The target is a PRC-barrel domain protein from Streptomyces.

Target sequence: MNRSEKPATTLSHGELPHPRGTLVRDTISERTGLLTGVLDERLKKSGNLVSRQAFMVPEGGGIEWDAPLDRVRPVEPGDTA

Starting antibody Fv, with heavy (H:) and light (L:) chains each numbered sequentially: VH: EVQLVQSGAEVKKPGESLKISCKGSGYFSPFDFIGWVRQMPGKGLEWMGLIIIKKSYIEYSPSFQGQVTISADKSITTAYLQWSSLKASDTAMYYCARGKYLNPSGIGSWGQGTLVTVSS VL: DIVMTQTPLSSPVTLGQPASISCRSSQSLVDGNGNTYLSWLQQRPGQPPRLLIYEVSNRYSGVPDRFSGSGAGTDFTLKISRVEAEDVGVYYCMQGLQHSGTFGGGTKVEIK

Predicted complex (target, then binder):
Amino acid sequence: MNRSEKPATTLSHGELPHPRGTLVRDTISERTGLLTGVLDERLKKSGNLVSRQAFMVPEGGGIEWDAPLDRVRPVEPGDTA
Amino acid sequence: EVQLVQSGAEVKKPGESLKISCKGSGYFSPFDFIGWVRQMPGKGLEWMGLIIIKKSYIEYSPSFQGQVTISADKSITTAYLQWSSLKASDTAMYYCARGKYLNPSGIGSWGQGTLVTVSS
Amino acid sequence: DIVMTQTPLSSPVTLGQPASISCRSSQSLVDGNGNTYLSWLQQRPGQPPRLLIYEVSNRYSGVPDRFSGSGAGTDFTLKISRVEAEDVGVYYCMQGLQHSGTFGGGTKVEIK
Repeated sequence: MNRSEKPATTLSHGELPHPRGTLVRDTISERTGLLTGVLDERLKKSGNLVSRQAFMVPEGGGIEWDAPLDRVRPVEPGDTA
Repeated sequence: EVQLVQSGAEVKKPGESLKISCKGSGYFSPFDFIGWVRQMPGKGLEWMGLIIIKKSYIEYSPSFQGQVTISADKSITTAYLQWSSLKASDTAMYYCARGKYLNPSGIGSWGQGTLVTVSS
Repeated sequence: DIVMTQTPLSSPVTLGQPASISCRSSQSLVDGNGNTYLSWLQQRPGQPPRLLIYEVSNRYSGVPDRFSGSGAGTDFTLKISRVEAEDVGVYYCMQGLQHSGTFGGGTKVEIK
């Protein structure tokens, strides 16, 4: 099947599971950053959720990146490696 | 900082097609968008729509849906605004602007504008 | 769609005096996380718009401190504490809660 045949989607702001500025880790890449927001992607017709992306900035500043929200976990104060 | 450079002024006749461009320089993150804004002579600003270039995701303002086509060439970080058949009422200044989809209140980079004149 | 209403339409001001511009949205600009997506733009004669204020009250880089923004929910204000000749132009509020954005009708600031 052709990727261009995927159902149409929309983006919207998603609920932050933790306060803006929480230090988080992507459990796959092991990259850490400060959580800044979430975007939800939903099917236009059904409204069904397709994906949620978390957005982070590096501690000390730099370029924003994103990861799937379900891969992102808070870094607890005693968890710093 | 992102800079936006738009294509030059256009003088067209009704019924002609047109494609204008907005080239971004500097870093675009994956959910940065280029938005298009119309300003008819002596009038205010009107949001037309946006494209998230890296995702090929397009949103149109309802009053512009079906009236224009927004597209992009990701390889050169360029967005396009296109008409298949221009009308005299399309005479306006067209701006592009770069923002972050997560926080669109902070649209801090604007192109210099492209004046489009459609007259017989 | 969110409708943005600006007042006044024109604000003639004596140099050195304050100016105040109001913007009202048809619905709250606050998202579920408490963020408020309201910005103010300035368009000087013959120039593209430029960002002055984002997220209600934050001055964008390079914007003089005589510009300040305030407000909450649906009612917002841009103030210029002491108008200078370079402040002549049209000012727009813009909402960013719905990602296509919408603008207020504009307020012309001019020297009388």

All structures and binding outcomes here are computed predictions, not measurements.

Trial 1 changes L:Asn35 to Phe, and predicted affinity rises. This CDR-L1 residue trades a hydrogen bond to target Arg20 for packing against both Leu16 and Arg20, whose flat guanidinium group plausibly suits an aromatic ring. H:Tyr101 also gains a backbone hydrogen bond to target His13, and L:Asn33 now contacts target Glu15. This variant becomes the parent.

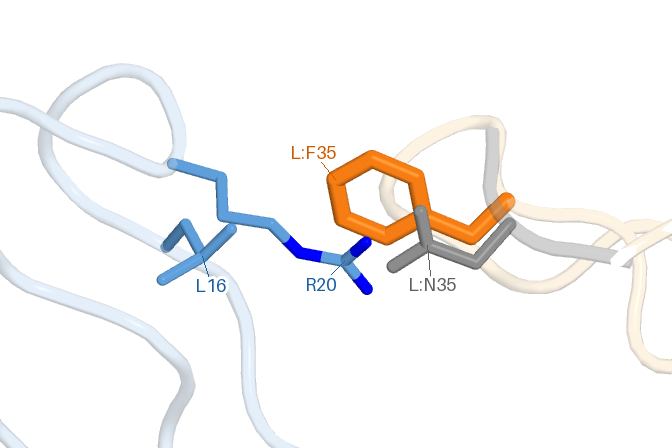
L:Asn35 to Phe, with the old side chain gray, the new one orange, and target Leu16 and Arg20 blue. These views use one predicted model apiece and draw its polar contacts as dashes; a bond that most other predictions lack is treated as absent in the text.

Trial 2 changes H:Ser56 to Gln and L:Asp31 to Arg. Predicted affinity falls sharply, and the parent stays. Ser56 has no stable target contact and Asp31 only grazes target His13. A long, positive arginine may fit poorly there, but the variant cannot be placed reliably on the target, so the cause is uncertain.

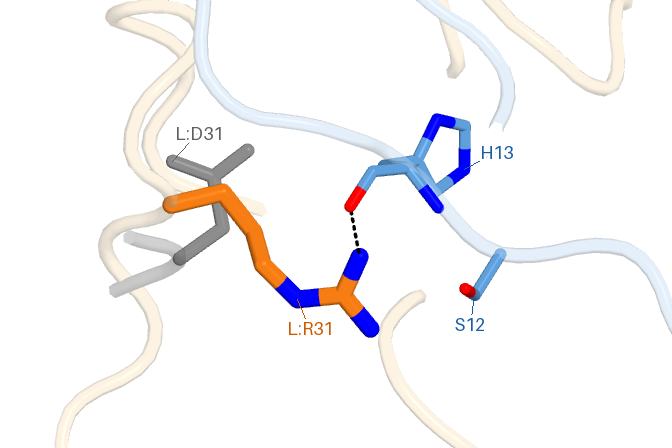
L:Asp31 to Arg, with target Ser12 and His13.

Trial 3 combines H:Phe31 to Leu, H:Tyr101 to Phe and L:Glu55 to Asp. The set is predicted to be tolerated, without gain, and is not kept. Leu31 holds target Leu39 and Phe55 but loses Leu11. Phe101 keeps its packing but lacks the hydroxyl that bonds to the target Leu11 backbone, and the shorter Asp55 loses the salt bridge to target Arg20. H:Leu102 trades its hydrogen bond to target His13 for packing on His13 and Val38, which may compensate.

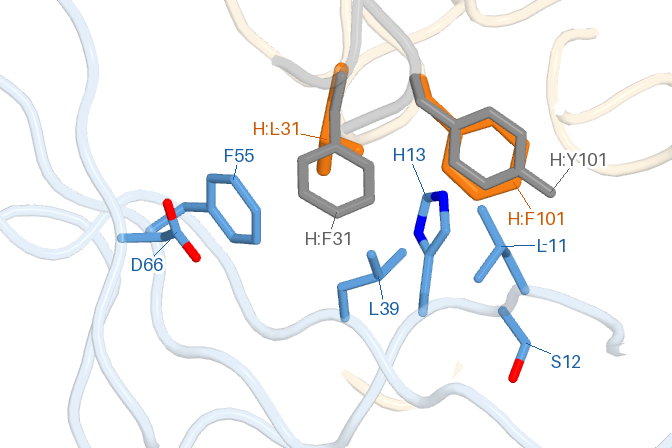
H:Tyr101 to Phe and H:Phe31 to Leu, with target Leu11, His13, Leu39 and Phe55.

Trial 4 changes H:Ser29 to Asn and H:Pro30 to Lys. Predicted affinity holds about level, so the parent stays. Marginal CDR-H1 contacts become a hydrogen bond from Asn29 to the target Glu64 backbone and a salt bridge from Lys30 to target Asp66. These may only repay the cost of shedding water.

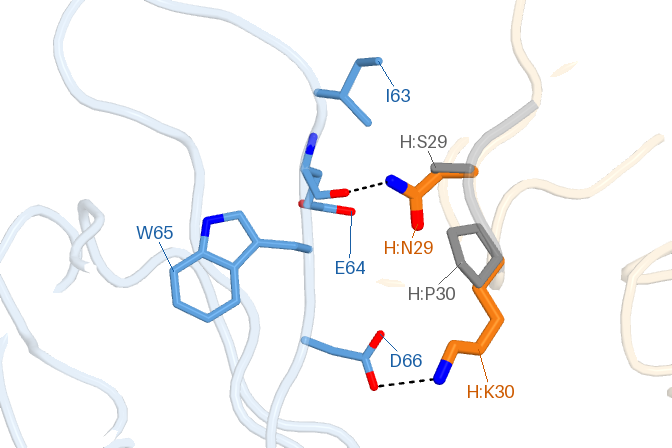
H:Ser29 to Asn and H:Pro30 to Lys, with target Glu64 and Asp66.

Trial 5 combines H:Phe31 to Leu, H:Leu102 to Tyr and L:Asn33 to Glu. By the model, the variant is far less likely to bind, and it is dropped. No reliable complex emerges. Since H:Leu31 is tolerated in trial 3, suspicion falls on the others: tyrosine may crowd target Gly37, Leu39 and Phe55, and glutamate cannot donate asparagine's hydrogen bonds to the target backbone at Gly14 and Leu16.

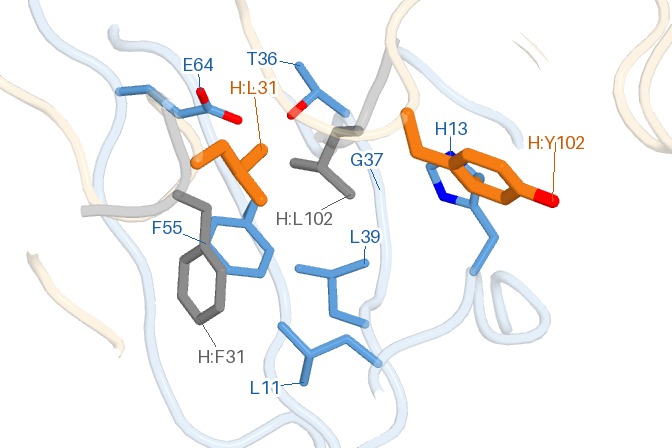
H:Leu102 to Tyr and H:Phe31 to Leu, with target Leu11, Gly37, Leu39 and Phe55.

Trial 6 changes H:Pro104 to Gln and L:Phe35 to Tyr. The pair is predicted to be damaging and is discarded. Tyr35 keeps the ring's packing and adds a hydrogen bond to the target Arg20 backbone. Target His13, however, loses both the proline's packing and its bond to the H:Tyr101 backbone, which may outweigh that gain.

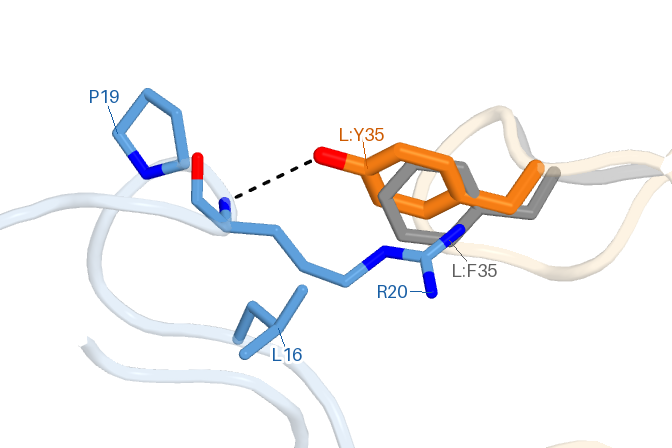
L:Phe35 to Tyr, with target Leu16, Pro19 and Arg20.

Trial 7 combines H:Glu59 to Tyr, H:Tyr101 to Met and L:Glu55 to Tyr. Predicted affinity falls, and the parent stays. Tyr59 gains contacts along target Thr9 to Leu11, but Met101 loses the hydrogen bonds to target Leu11 and His13, and the salt bridge to target Arg20 disappears. The binder shifts and H:Tyr57 leaves target Thr10 and Leu11, so the new contacts seem to come at the expense of existing ones.

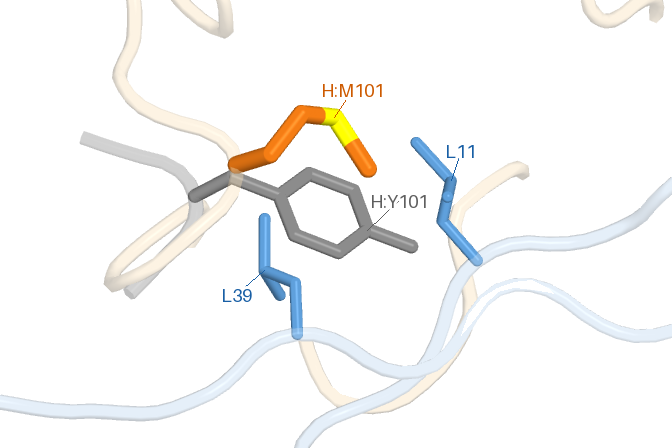
H:Tyr101 to Met, with target Leu11 and Leu39.

Trial 8 changes H:Tyr27 to Met and H:Glu59 to Leu. The model makes this variant less likely to bind, and it is set aside. Met27 still rests on target Ile63, Leu59 loses a faint contact with target Leu11, and H:Ser29 settles against target Glu64. H:Tyr101 loses its bond to target His13, but the contacts offer no clear explanation.

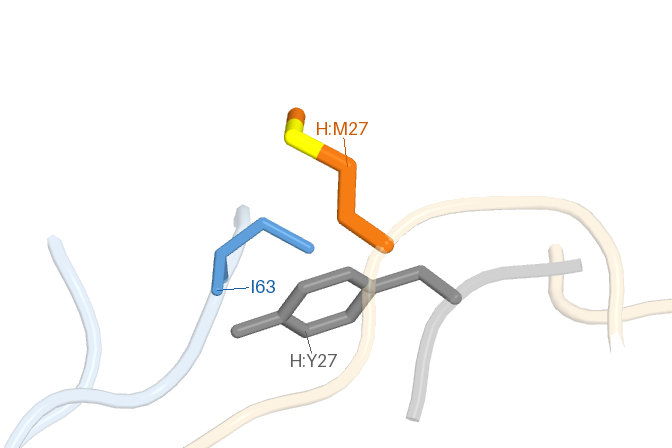
H:Tyr27 to Met, with target Ile63.

Trial 9 changes H:Phe31 to Met and L:Glu55 to Tyr. Predicted affinity falls steeply, and neither edit is kept. The complex is too uncertain to inspect. The edits remove a ring from target Leu11, Leu39 and Phe55 and a charge from beside target Arg20. Trial 3 tolerates similar losses, so the particular replacements may be the problem.

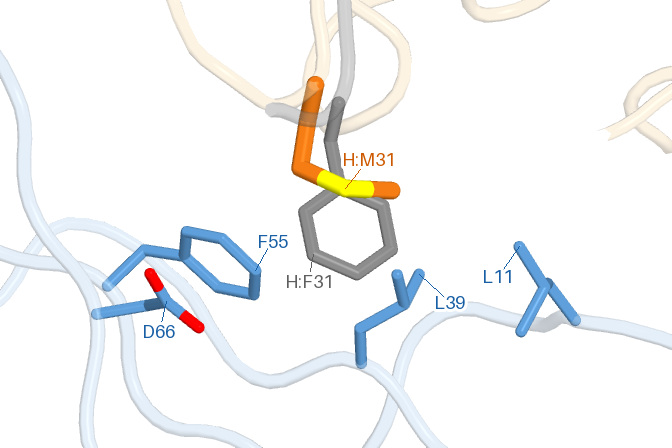
H:Phe31 to Met, with target Leu11, Leu39, Phe55 and Asp66.

Trial 10 changes L:Asp31 to Pro and L:Phe35 to Ile. This is predicted to be damaging, and the parent stays. Pro31 gains packing on target His13, but Ile35 keeps only target Arg20, losing Leu16. L:Asn33 also loses its hydrogen bonds to the target backbone, suggesting that CDR-L1 no longer sits as closely.

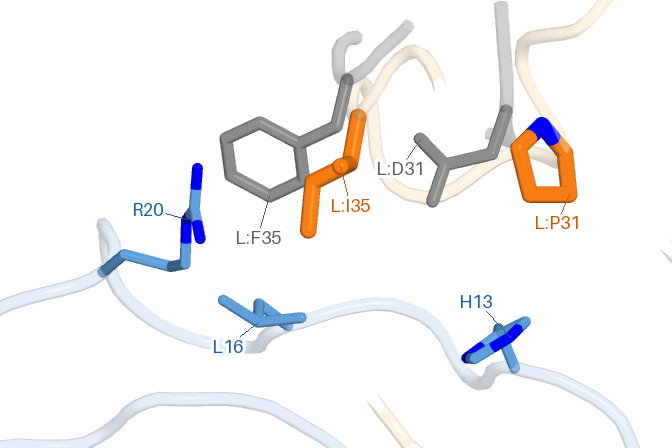
L:Phe35 to Ile and L:Asp31 to Pro, with target His13, Leu16 and Arg20.

Trial 11 changes L:Tyr37 to Phe. Predicted affinity falls, so tyrosine stays. The ring still meets target His13, but the binder shifts. The hydroxyl may help set the orientation, although its hydrogen bond to His13 appears in the starting design and not in the parent.

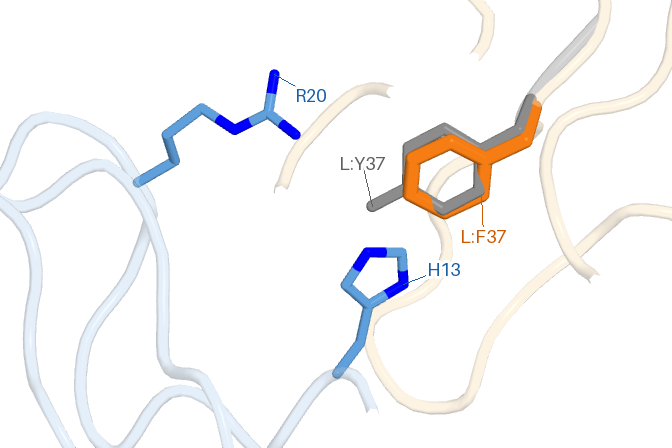
L:Tyr37 to Phe, with target His13 and Arg20.

Trial 12 changes L:Tyr37 to Leu. The variant is less likely to bind, by the model, and is dropped. Packing on target His13 dwindles to a graze. Together with trial 11, this suggests that the position needs tyrosine's full reach, hydroxyl included.

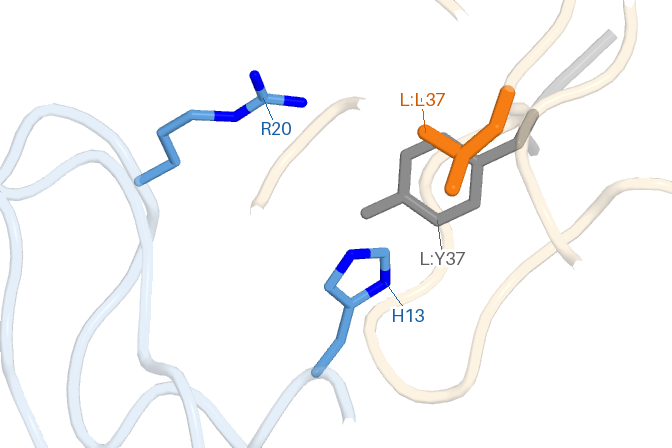
L:Tyr37 to Leu, with target His13 and Arg20.

Trial 13 changes H:Leu102 to Pro and L:Gln98 to Ile. The pair is predicted to be severely damaging and is discarded. The model finds no dependable arrangement. Gln98 has no lasting target contact, whereas Leu102 lies against target Gly37, Leu39 and Phe55 and bonds to His13 through its backbone. Proline, short, rigid and lacking a backbone NH, is the likelier cause.

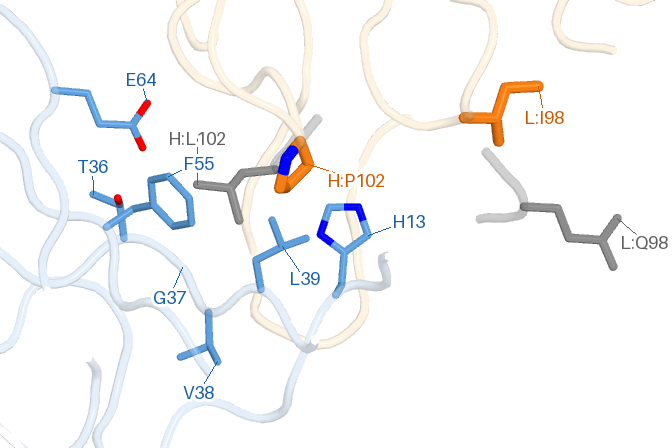
H:Leu102 to Pro and L:Gln98 to Ile, with target His13, Gly37, Leu39 and Phe55.

Trial 14 combines H:Ser29 to Asn, L:Asn33 to Leu and L:Phe35 to Glu. Predicted affinity falls far below that of the parent, which stays. There is no trustworthy complex, but H:Asn29 is tolerated in trial 4, pointing to CDR-L1. Leucine cannot make the amide's hydrogen bonds, and glutamate, though opposite in charge to target Arg20, is a poor partner for target Leu16.

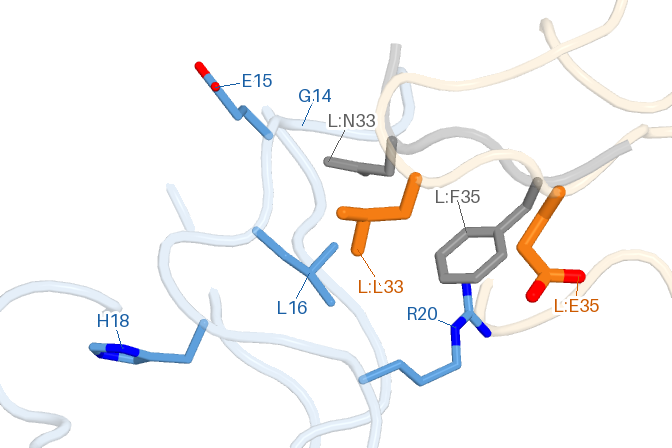
L:Asn33 to Leu and L:Phe35 to Glu, with target Gly14, Glu15, Leu16 and Arg20.

Trial 15 changes H:Ser29 to Leu and H:Phe31 to Tyr. The pair is predicted to be advantageous, and the variant becomes the parent. Leu29 packs against target Ile63 and Glu64, where serine only brushes Glu64. Tyr31 keeps the ring's hydrophobic contacts and also reaches target Asp66. These gains apparently outweigh H:Tyr27 leaving target Ile63 and H:Tyr101 losing its bond to target His13, though either edit could be responsible.

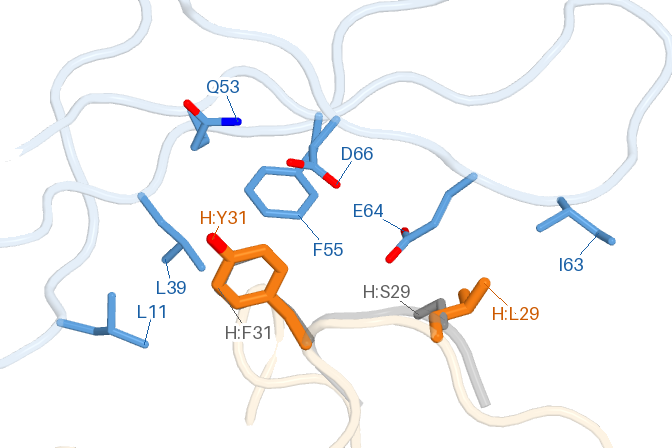
H:Phe31 to Tyr and H:Ser29 to Leu, with target Leu11, Leu39, Phe55, Ile63, Glu64 and Asp66.

Trial 16 combines H:Leu29 to Ser, H:Tyr101 to Ala and L:Gly32 to Ser. Predicted affinity rises, and all three edits pass into the parent. Ser29 trades packing for a hydrogen bond to the target Glu64 backbone, and Ser32 grazes target Glu15. Ala101 gives up target Leu11 and scarcely reaches Leu39, and H:Tyr31 loses both. In exchange, L:His99 meets target Leu11, L:Asp31 meets target His13, and H:Tyr27 returns to target Ile63. Removing a bulky ring may let the light chain settle closer, but no edit is tested alone.

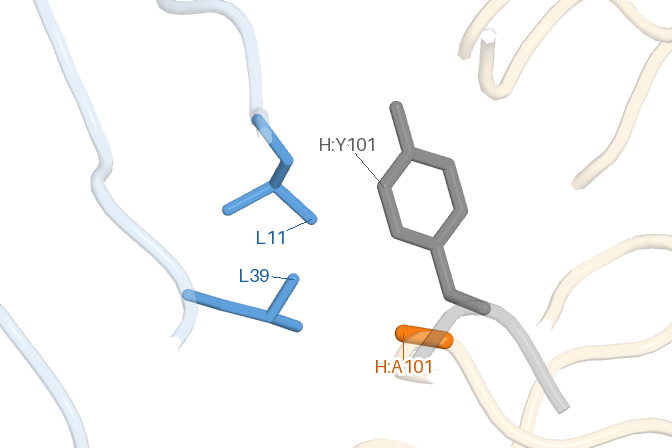
H:Tyr101 to Ala, with target Leu11 and Leu39.

Trial 17 changes L:Asp31 to Pro and L:Phe35 to Arg. By the model, binding becomes less likely, and the parent stays. Pro31 keeps contact with target His13. Arg35 bonds to the target Thr36 backbone but leaves Leu16 and brings a positive charge close to Arg20. Repulsion may contribute, as may the lost hydrogen bonds from H:Leu102 to target His13 and from L:Asn33 to target Gly14.

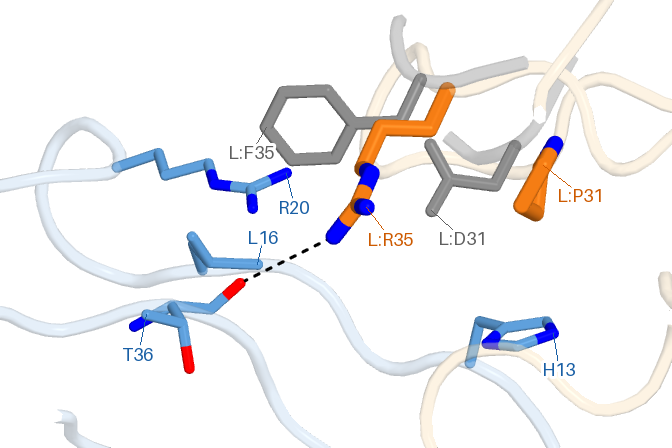
L:Phe35 to Arg and L:Asp31 to Pro, with target His13, Leu16, Arg20 and Thr36.

Trial 18 combines H:Lys55 to Trp, H:Glu59 to Gln and L:Asp31 to Asn. The set is predicted to be highly damaging and is dropped. In the parent, Lys55 and Glu59 only skim target Lys6 and Thr10, respectively, while Asp31 rests on target His13. Tryptophan's bulk or the lost charges could matter, but without a reliable complex the cause stays open.

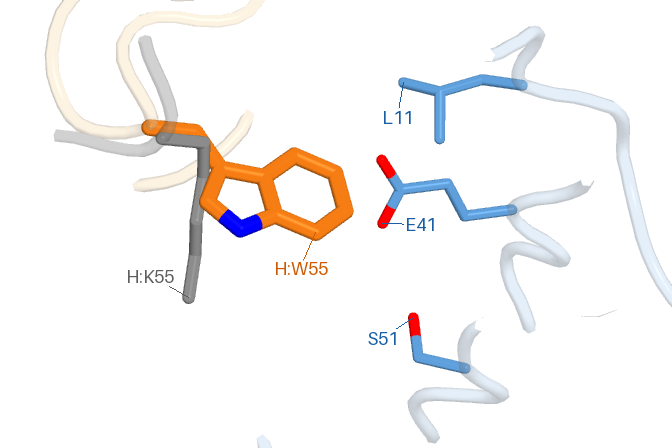
H:Lys55 to Trp, with target Leu11, Glu41 and Ser51.

The best design is the trial 16 variant, whose predicted affinity is far above the start's. It carries H:Phe31 to Tyr, H:Tyr101 to Ala, L:Gly32 to Ser and L:Asn35 to Phe, and its interface is modelled with confidence.

Final sequence: VH: EVQLVQSGAEVKKPGESLKISCKGSGYFSPYDFIGWVRQMPGKGLEWMGLIIIKKSYIEYSPSFQGQVTISADKSITTAYLQWSSLKASDTAMYYCARGKALNPSGIGSWGQGTLVTVSS VL: DIVMTQTPLSSPVTLGQPASISCRSSQSLVDSNGFTYLSWLQQRPGQPPRLLIYEVSNRYSGVPDRFSGSGAGTDFTLKISRVEAEDVGVYYCMQGLQHSGTFGGGTKVEIK

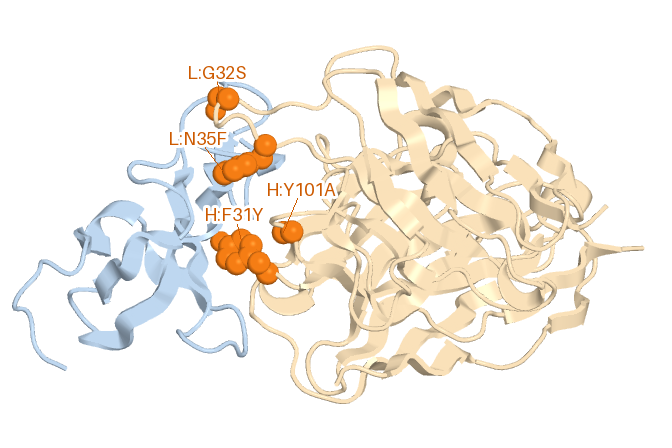
The whole final complex, with the target pale blue, the binder pale orange and side chains that differ from the start as orange spheres.

Against this target, the predictions favor leucine at H:102 on the hydrophobic patch of target Gly37, Leu39 and Phe55, with tyrosine at H:31 reaching target Gln53, Phe55 and Asp66. H:Tyr57 holds the target strand at Thr10 and Leu11, while H:Tyr27 and H:Ser29 meet the target loop at Ile63 and Glu64. H:101 can be small, at least alongside the accompanying edits. On the light chain, the predictions favor tyrosine at L:37 against target His13, an amide at L:33 for the target Gly14 and Leu16 backbone, and phenylalanine at L:35 across target Leu16 and Arg20. L:Glu55 adds a salt bridge to that arginine, though it appears dispensable.

The model disfavors trimming L:Tyr37 to Phe or Leu. On the weaker evidence of combined edits, it also disfavors tyrosine or proline at H:102, charged residues at L:35, tyrosine at L:55, and replacing L:Asp31 or L:Asn33. An added hydrogen bond or salt bridge does not reliably raise predicted affinity, so each is best weighed against the contacts it disturbs.